# Mutating a nanobody against an ArsC family protein

The target was an ArsC family protein from Burkholderiaceae, possibly a single domain of it.

Target sequence: MKTPLTVAQLKTLHRQLGRPLRDMVRDNETEFKDLGLSDPATDETAIYAAIAEHPILLQRPIVVVNDKAAIGRPPESIAALFE

Starting nanobody, numbered sequentially along the chain: QVQLVESGGGLVQAGGSLRLSCAVSGRTRSVFMLGWFRQAPGKEREFVAGILTYDGSTYVADSAKGRFTISRDNAKNSVYLQMDSLKPEDTALYYCAASRNVNKRRIYNAESYAYWGQGTQVTVSS

This is the structural model for those sequences.
């Protein structure tokens, strides 16, 4: 990730996604465990801060169409954006 | 690789004030908690005050509440401990510490801090 999203941009993406914030977090990165994100009690402010400072934590791919977003894992999940 | 360098310790009369400084350098983007701990001779290291870097929330041990204030200057990557109404019981080696953990419940726990300074001595005479 070359250009990290700000916390404000991540909040917008979360709203567009319409799913729990943790769906936006990659849990297979070393940073996930190292930063203590595996603790389910981590509040949303900490999660946004972690992603903003460590962009590798952002789940990818995410596709945005007409103010709606979907995570392309599995790739078929994107289809909802077009209907 | 985070480096922490404390300064501002010294000898002060009871009732006096000191301000400790901690310069934080290196990979500072991975630091989500900064804390001050102290260790008197023969005692375990104990939490004094801490600050969350991502929202600025502060936490102060009961023994220091109302007397000590932690603050942070993001532009200078510095953390401060203002110590007022000092007592002889505050005599200790004071350490600045940094943690990569994002969970605020861990702010009190020395074990959650991966990076430590060498410490600065505070001596409060009666």
């Amino acid at each position: 990730m070359k250009t990290p999203l700000t916390v404000a941009q991540l909040k917008t993406l979360h709203r567009q996604l319409g799913r729990p914030l943790r769906d936006m977090v990659r849990d297979n990165e070393t940073e996930f465990k190292d930063l203590g994100l595996s603790d389910p009690a981590t509040d949303e402010t900490a999660i946004y801060a972690a992603i903003a400072e460590h962009p590798i934590l952002l789940q990818r791919p995410i596709v945005v169409v007409n103010d709606k977003a979907a995570i392309g894992r599995p790739p078929e999940s994107i289809a909802a954006l077009f209907e | 690789q985070v480096q922490l360098v404390e300064s501002g310790g010294g000898l002060v009369q009871a009732g006096g004030s000191l301000r400790l400084s901690c310069a934080v350098s290196g990979r500072t983007r991975s630091v989500f908690m900064l804390g001050w701990f102290r260790q008197a001779p023969g005692k375990e290291r104990e939490f004094v005050a801490g600050i969350l870097t991502y929202d600025g929330s502060t936490y102060v041990a009961d023994s220091a509440k109302g007397r000590f204030t932690i603050s942070r200057d993001n532009a200078k990557n510095s953390v401060y401990l203002q110590m007022d109404s000092l007592k002889p019981e505050d005599t200790a080696l004071y350490y600045c510490a940094a943690s990569r953990n994002v969970n605020k419940r861990r702010i009190y726990n020395a074990e959650s801090y991966a990076y430590w300074g060498q410490g600065t001595q505070v001596t409060v005479s009666s």

All structures and outcomes here were computed, so each verdict reflects a modelled interface and not a laboratory measurement.

## 1. R29K

In the starting design, the first reference, R29 in the binder's CDR1 lay against the target's E53, forming a salt bridge with it and a hydrogen bond to its backbone. A first look at R29K suggested no change in predicted binding, and the reference was kept. K29 only grazed the target's E53 and H54. A positive charge near E53 may have been enough, even without arginine's close pairing.

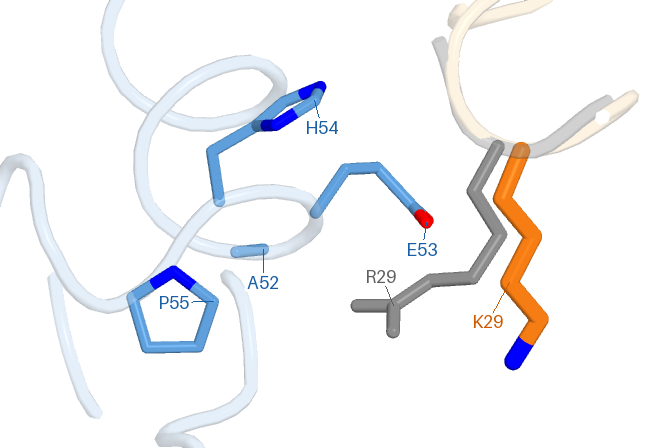
R29K beside target residues E53 and H54, with the old side chain in gray, the new one in orange and the target's residues in blue. Each close-up shows one of several predicted models, with close polar atoms joined by dashes; the discussion ignores those that don't recur across predictions.

## 2. F32R

The binder's F32, also in CDR1, rested on a patch formed by the target's L35, A49, A50, E53 and H54. The F32R variant was predicted to bind far less tightly than the reference and was dropped. It had no reliable pose from which to read contacts. Despite the nearby E53, the leucine and alanines probably made a poor home for a long, charged side chain.

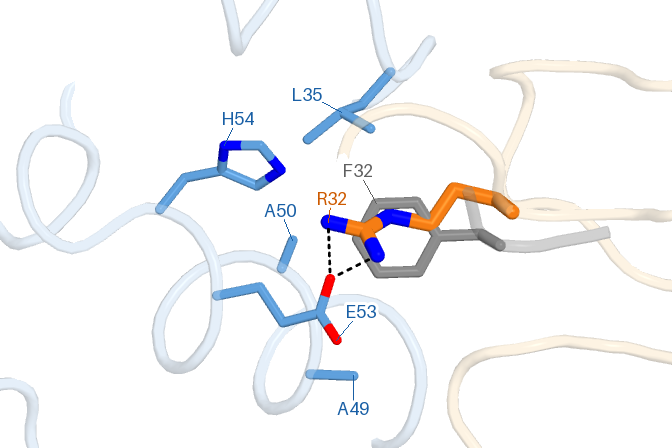
F32R with target residues L35, A49, A50, E53 and H54.

## 3. K104R

K104 in the binder's CDR3 formed a salt bridge with D43 in a target loop. With K104R, the binder ended up binding better in the model, and this design became the reference. R104 made the same salt bridge. Arginine's flat guanidinium group offers more hydrogen bond donors than lysine's amine, and it may have met the carboxylate at a better angle or distance.

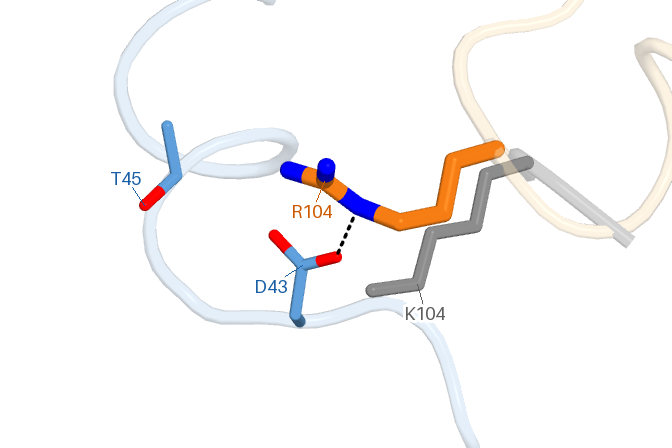
K104R with target residues D43 and T45.

## 4. V102M

The binder's V102, in CDR3, made a backbone-to-backbone hydrogen bond with the target's L35, while its side chain nestled against L35, L37 and A46. Once V102M was made, predicted recognition of the target deteriorated sharply, so valine stayed.

M102 kept those contacts and reached on to the target's A49 and A50, but the binder's F32 lost touch with A49 and H54. The longer side chain probably intruded on the space that F32 used, gaining contacts at its neighbour's expense.

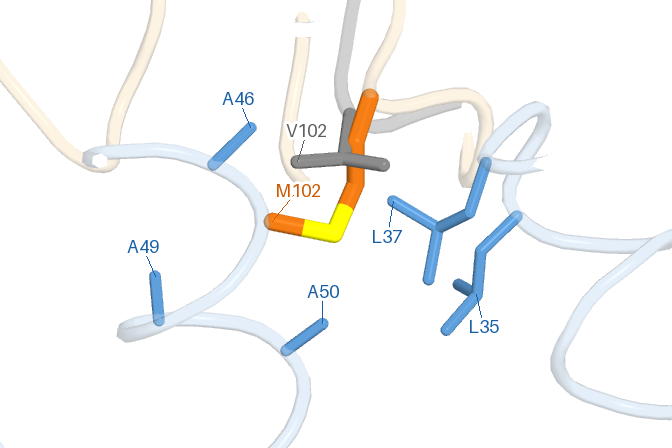
V102M among target residues L35, L37, A46, A49 and A50.

## 5. R100Y

In the reference, the binder's CDR3 residue R100 formed a salt bridge with the target's D34 and leaned on L35. R100Y reduced predicted engagement of the target and was not kept. Y100 touched both D34 and L35 but could not form the salt bridge. Contact from a neutral ring seemed a poor substitute for a positive charge beside an aspartate.

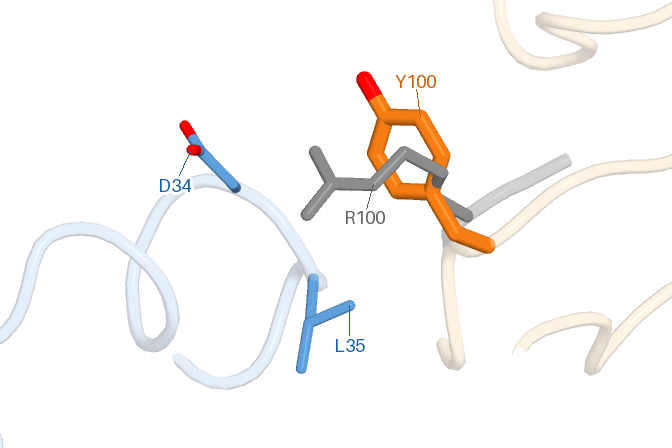
R100Y with target residues D34 and L35.

## 6. R29L

R29L replaced the binder arginine that was paired with the target's E53. The mutation was predicted to destabilize the complex and was set aside. L29 hardly reached E53, and a new hydrogen bond from the binder's S30 to the target's H54 did not make up the loss. Lysine had also made little contact here yet was tolerated, which pointed to the missing charge as the likely cause.

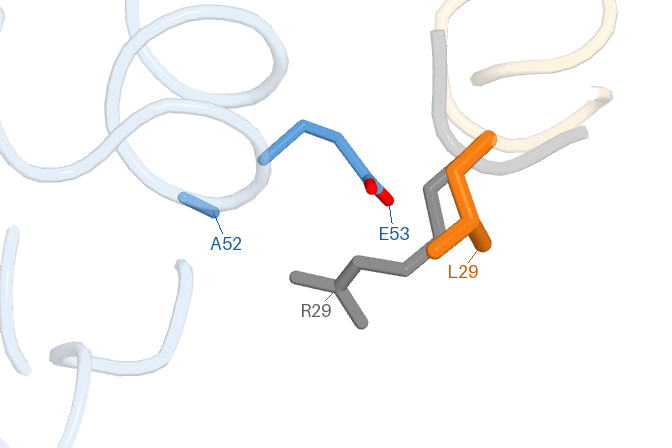
R29L near target residues A52 and E53.

## 7. F32I

F32I put a branched aliphatic side chain in place of the binder's ring on the target's L35, A49, A50, E53 and H54. It appeared to hurt predicted binding severely, and the reference stood. The model could not place this binder with confidence. Being hydrophobic was apparently not enough, perhaps because isoleucine branches close to the backbone and fits differently from a flat ring.

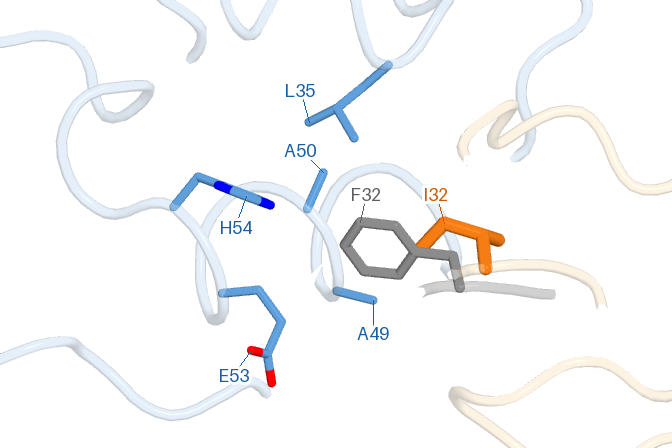
F32I with target residues L35, A49, A50, E53 and H54.

## 8. R100D

R100D reversed the charge of the binder residue that paired with the target's D34 and touched L35. The resulting complex was computed to be weaker than the reference, so R100 remained. D100 still touched L35, but the salt bridge was gone, and the binder's F32 and V102 both lost their packing against L35. Repulsion from D34 may have shifted the loop and loosened the neighbouring hydrophobic contacts.

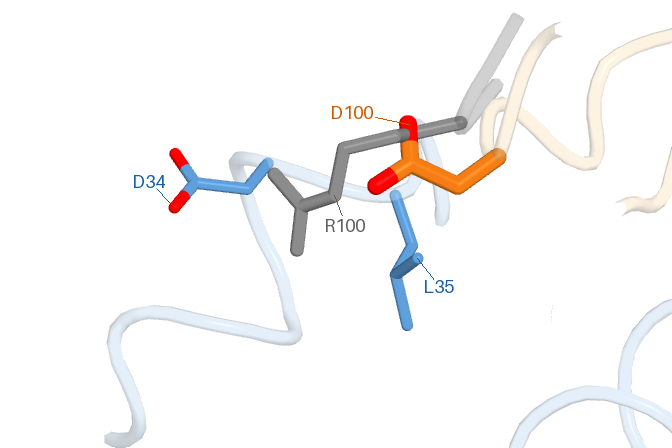
R100D with target residues D34 and L35.

## 9. S30F

S30 in the binder's CDR1 only brushed the target's H54. With S30F, the binder was predicted to bind worse, and the mutation was dropped. F30 did settle against H54, so the contacts alone did not explain the decline. A bulky ring at this edge of the interface may have cost more in loop geometry than it returned in packing.

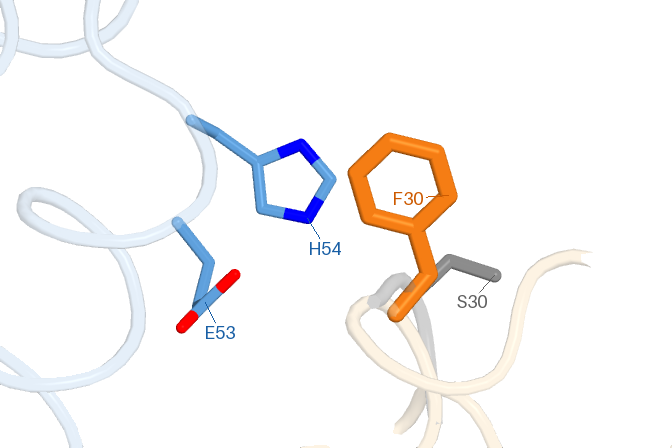
S30F beside target residues E53 and H54.

## 10. V102T

V102T placed a hydroxyl group on the binder residue that sat against the target's L35, L37 and A46 and bonded to L35's backbone. Modelled recognition of the target declined, and valine was retained.

T102 kept the backbone bond, added another hydrogen bond to L35's backbone and still touched L35 and L37, but it lost A46. The binder's R29 also gained packing against the target's E53. Threonine is close to valine in shape, so its polarity was the likely drawback in this nonpolar spot.

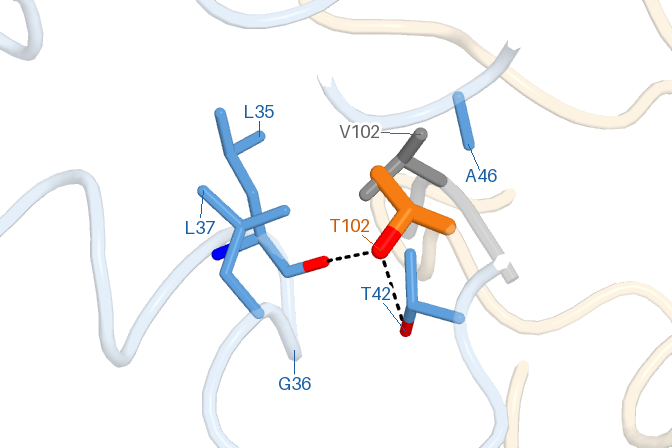
V102T among target residues L35, G36, L37, T42 and A46.

## 11. F32S

F32S removed the binder's ring from the target's L35, A49, A50, E53 and H54, leaving a small polar side chain. Predicted engagement was comparable to the reference, which was left unchanged. S32 made no lasting contact with the target, so the contacts did not account for this tolerance. The patch may have accepted a vacancy more readily than an ill-fitting side chain such as arginine or isoleucine.

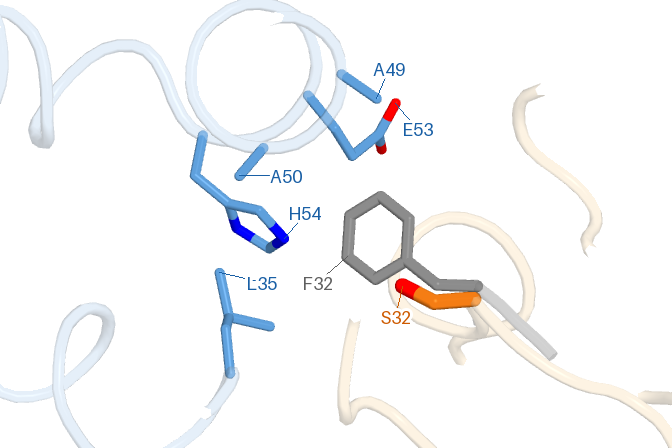
F32S with target residues L35, A49, A50, E53 and H54.

## 12. V102W

V102W put the largest side chain where the binder's valine fitted against the target's L35, L37 and A46, next to the backbone bond with L35. The model judged it strongly destabilizing, and it was discarded. No dependable pose emerged. Together with the methionine result, this suggested that the site had little room for anything larger than valine.

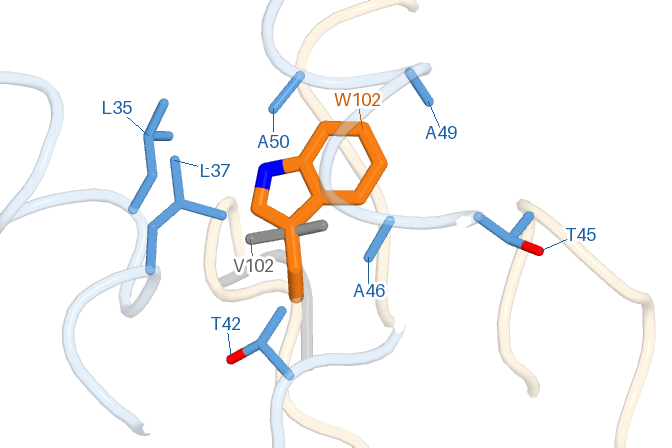
V102W with surrounding target residues, including L35, L37, A46, A49 and A50.

## 13. R104L

R104L exchanged the binder arginine that bridged to the target's D43 for a nonpolar residue. It seemed to harm predicted binding greatly, so R104 stayed. The model found no convincing way to dock this variant. Lysine and arginine could both pair with D43 and leucine could not, which suggested that this charge pair helped anchor CDR3.

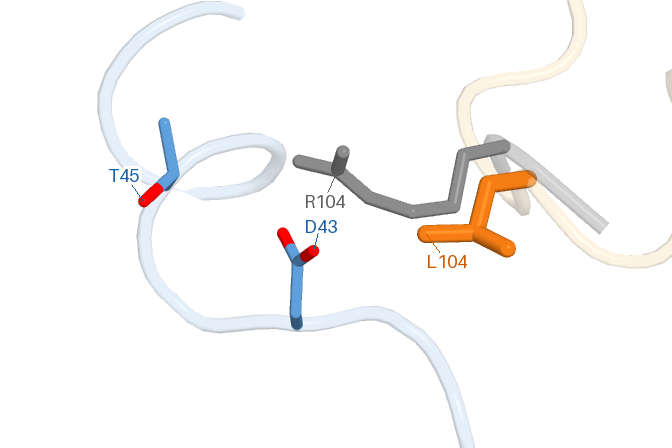
R104L with target residues D43 and T45.

## 14. Y108R

Y108 in the binder's CDR3 had no consistent contact with the target. The Y108R variant was predicted to bind more tightly and became the reference, now carrying K104R+Y108R. R108 made no consistent contact either, so no direct interaction explained the gain. The added charge may have been attracted from a distance to this acidic face of the target, or the mutation may have altered the loop's conformation.

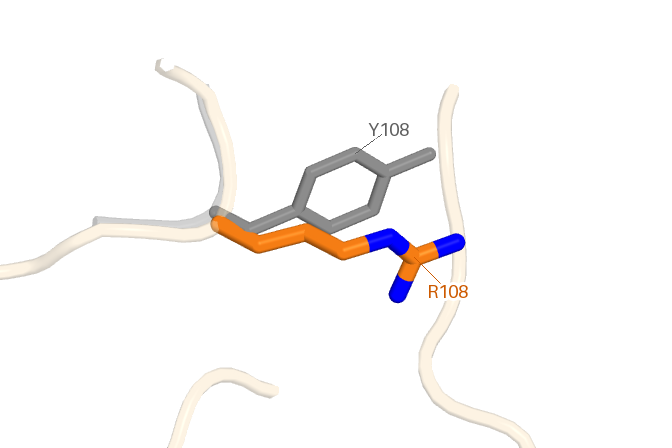
Y108R, with no target residue close enough to be drawn.

## 15. F32Y

F32Y added a hydroxyl to the binder's ring on the target's L35, A49, A50, E53 and H54. The binder ended up binding far worse in the model, and phenylalanine was kept.

Y32 hydrogen-bonded to H54 and still touched L35, but lost A49, A50 and E53. Elsewhere, the binder's R29 gained packing against E53, while its R100 lost both the D34 salt bridge and contact with L35. Accommodating the hydroxyl probably displaced the ring and disturbed its neighbours, another sign that a misfit here cost more than a gap.

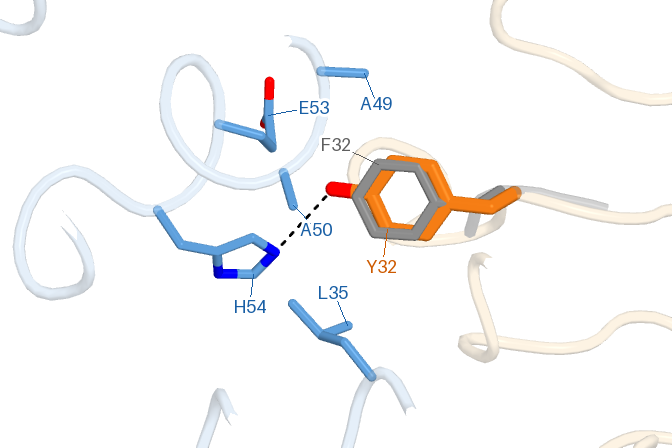
F32Y with target residues L35, A49, A50, E53 and H54.

## 16. R105H

R105 in the binder's CDR3 formed a salt bridge with D39 in a target loop. When R105H was made, predicted recognition of the target improved, and K104R+Y108R+R105H became the reference. H105 hydrogen-bonded to D39 in place of the salt bridge. The shorter, less flexible histidine may have suited the spacing better, although the contacts did not settle the question. A full positive charge did not appear necessary here.

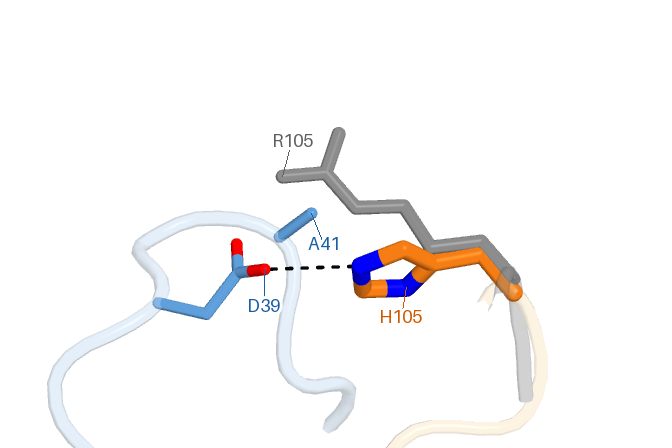
R105H with target residues D39 and A41.

## 17. N103S

In the new reference, the binder's CDR3 residue N103 hydrogen-bonded to the backbone of the target's G36 and to T42, which it also lay against. N103S lowered predicted engagement of the target and was not adopted.

S103 retained all of these contacts, while the binder's V102 gained packing with the target's L37, and its H105 with D39. The contacts therefore gave no clear reason for the loss. Asparagine's longer amide may have bridged G36 and T42 with better geometry.

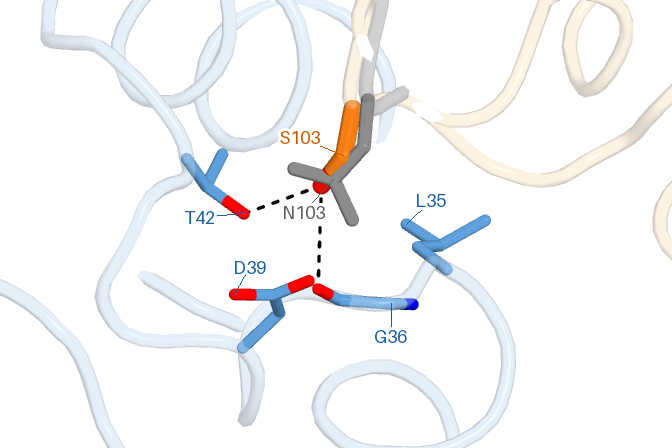
N103S among target residues L35, G36, D39 and T42.

## 18. Y54M

Y54 in the binder's CDR2 lay along a target helix, covering T45, A46 and A49. Y54M was computed to be destabilizing for binding, so tyrosine remained. M54 touched the same residues, and the binder's N103 picked up contact with the target's D39. With no contact lost, the cause was uncertain, but a rigid, broad ring may have covered these small side chains better than a flexible chain could.

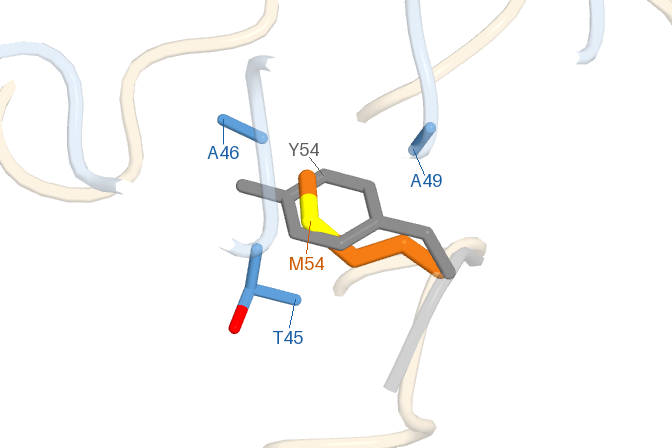
Y54M with target residues T45, A46 and A49.

## 19. N103V

N103V replaced the binder amide that hydrogen-bonded to the target's G36 backbone and T42. The mutation appeared to hurt predicted binding badly and was dropped. V103 pressed against G36, D39 and T42 but made neither hydrogen bond, and the binder's F32 lost contact with the target's A50. Serine had kept both bonds and cost less, so the site probably needed a polar partner.

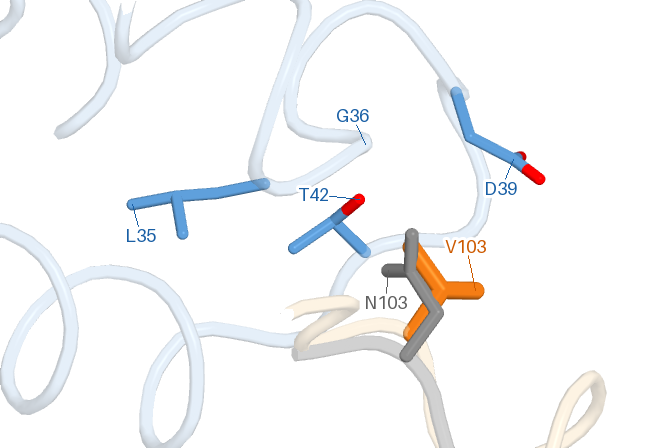
N103V among target residues L35, G36, D39 and T42.

## The final design and what the target favors

The best design was the one from design 16, K104R+Y108R+R105H, with all its mutations in CDR3. It was predicted to bind far better than the starting nanobody, although confidence in its modelled interface was only moderate.

Final sequence: QVQLVESGGGLVQAGGSLRLSCAVSGRTRSVFMLGWFRQAPGKEREFVAGILTYDGSTYVADSAKGRFTISRDNAKNSVYLQMDSLKPEDTALYYCAASRNVNRHRIRNAESYAYWGQGTQVTVSS

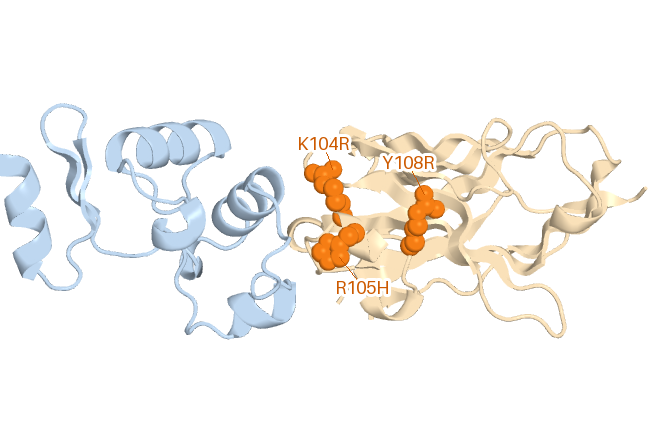
The whole final complex, with the target in pale blue, the binder in pale orange and the side chains that differ from the start as orange spheres.

The predictions favored a close fit on the target's nonpolar patch around L35, A46, A49 and A50. Binder position 102 did best with valine, small and hydrophobic, with its backbone bonded to L35. Larger side chains there were very costly, and a polar one also lost ground. Tyrosine was preferred to methionine at binder position 54. At binder position 32, phenylalanine covered the patch and serine did about as well without touching it, whereas arginine, isoleucine and tyrosine all did far worse.

Around that patch, the predictions favored charged and polar partners chosen site by site. On the binder, these were arginine at 104 for the target's D43, arginine or lysine at 29 for E53, histidine at 105 for D39, and asparagine at 103 for G36 and T42. Arginine was also preferred at binder position 100, although its salt bridge to D34 was absent from the final model, and at 108, where it made no steady contact.

The predictions argued against nonpolar replacements at binder positions 29, 103 and 104, an acid facing the target's D34, and added bulk at binder positions 30 and 102. They also gave little reason to pursue an extra contact or hydrogen bond for its own sake, since such gains often came with a weaker modelled complex.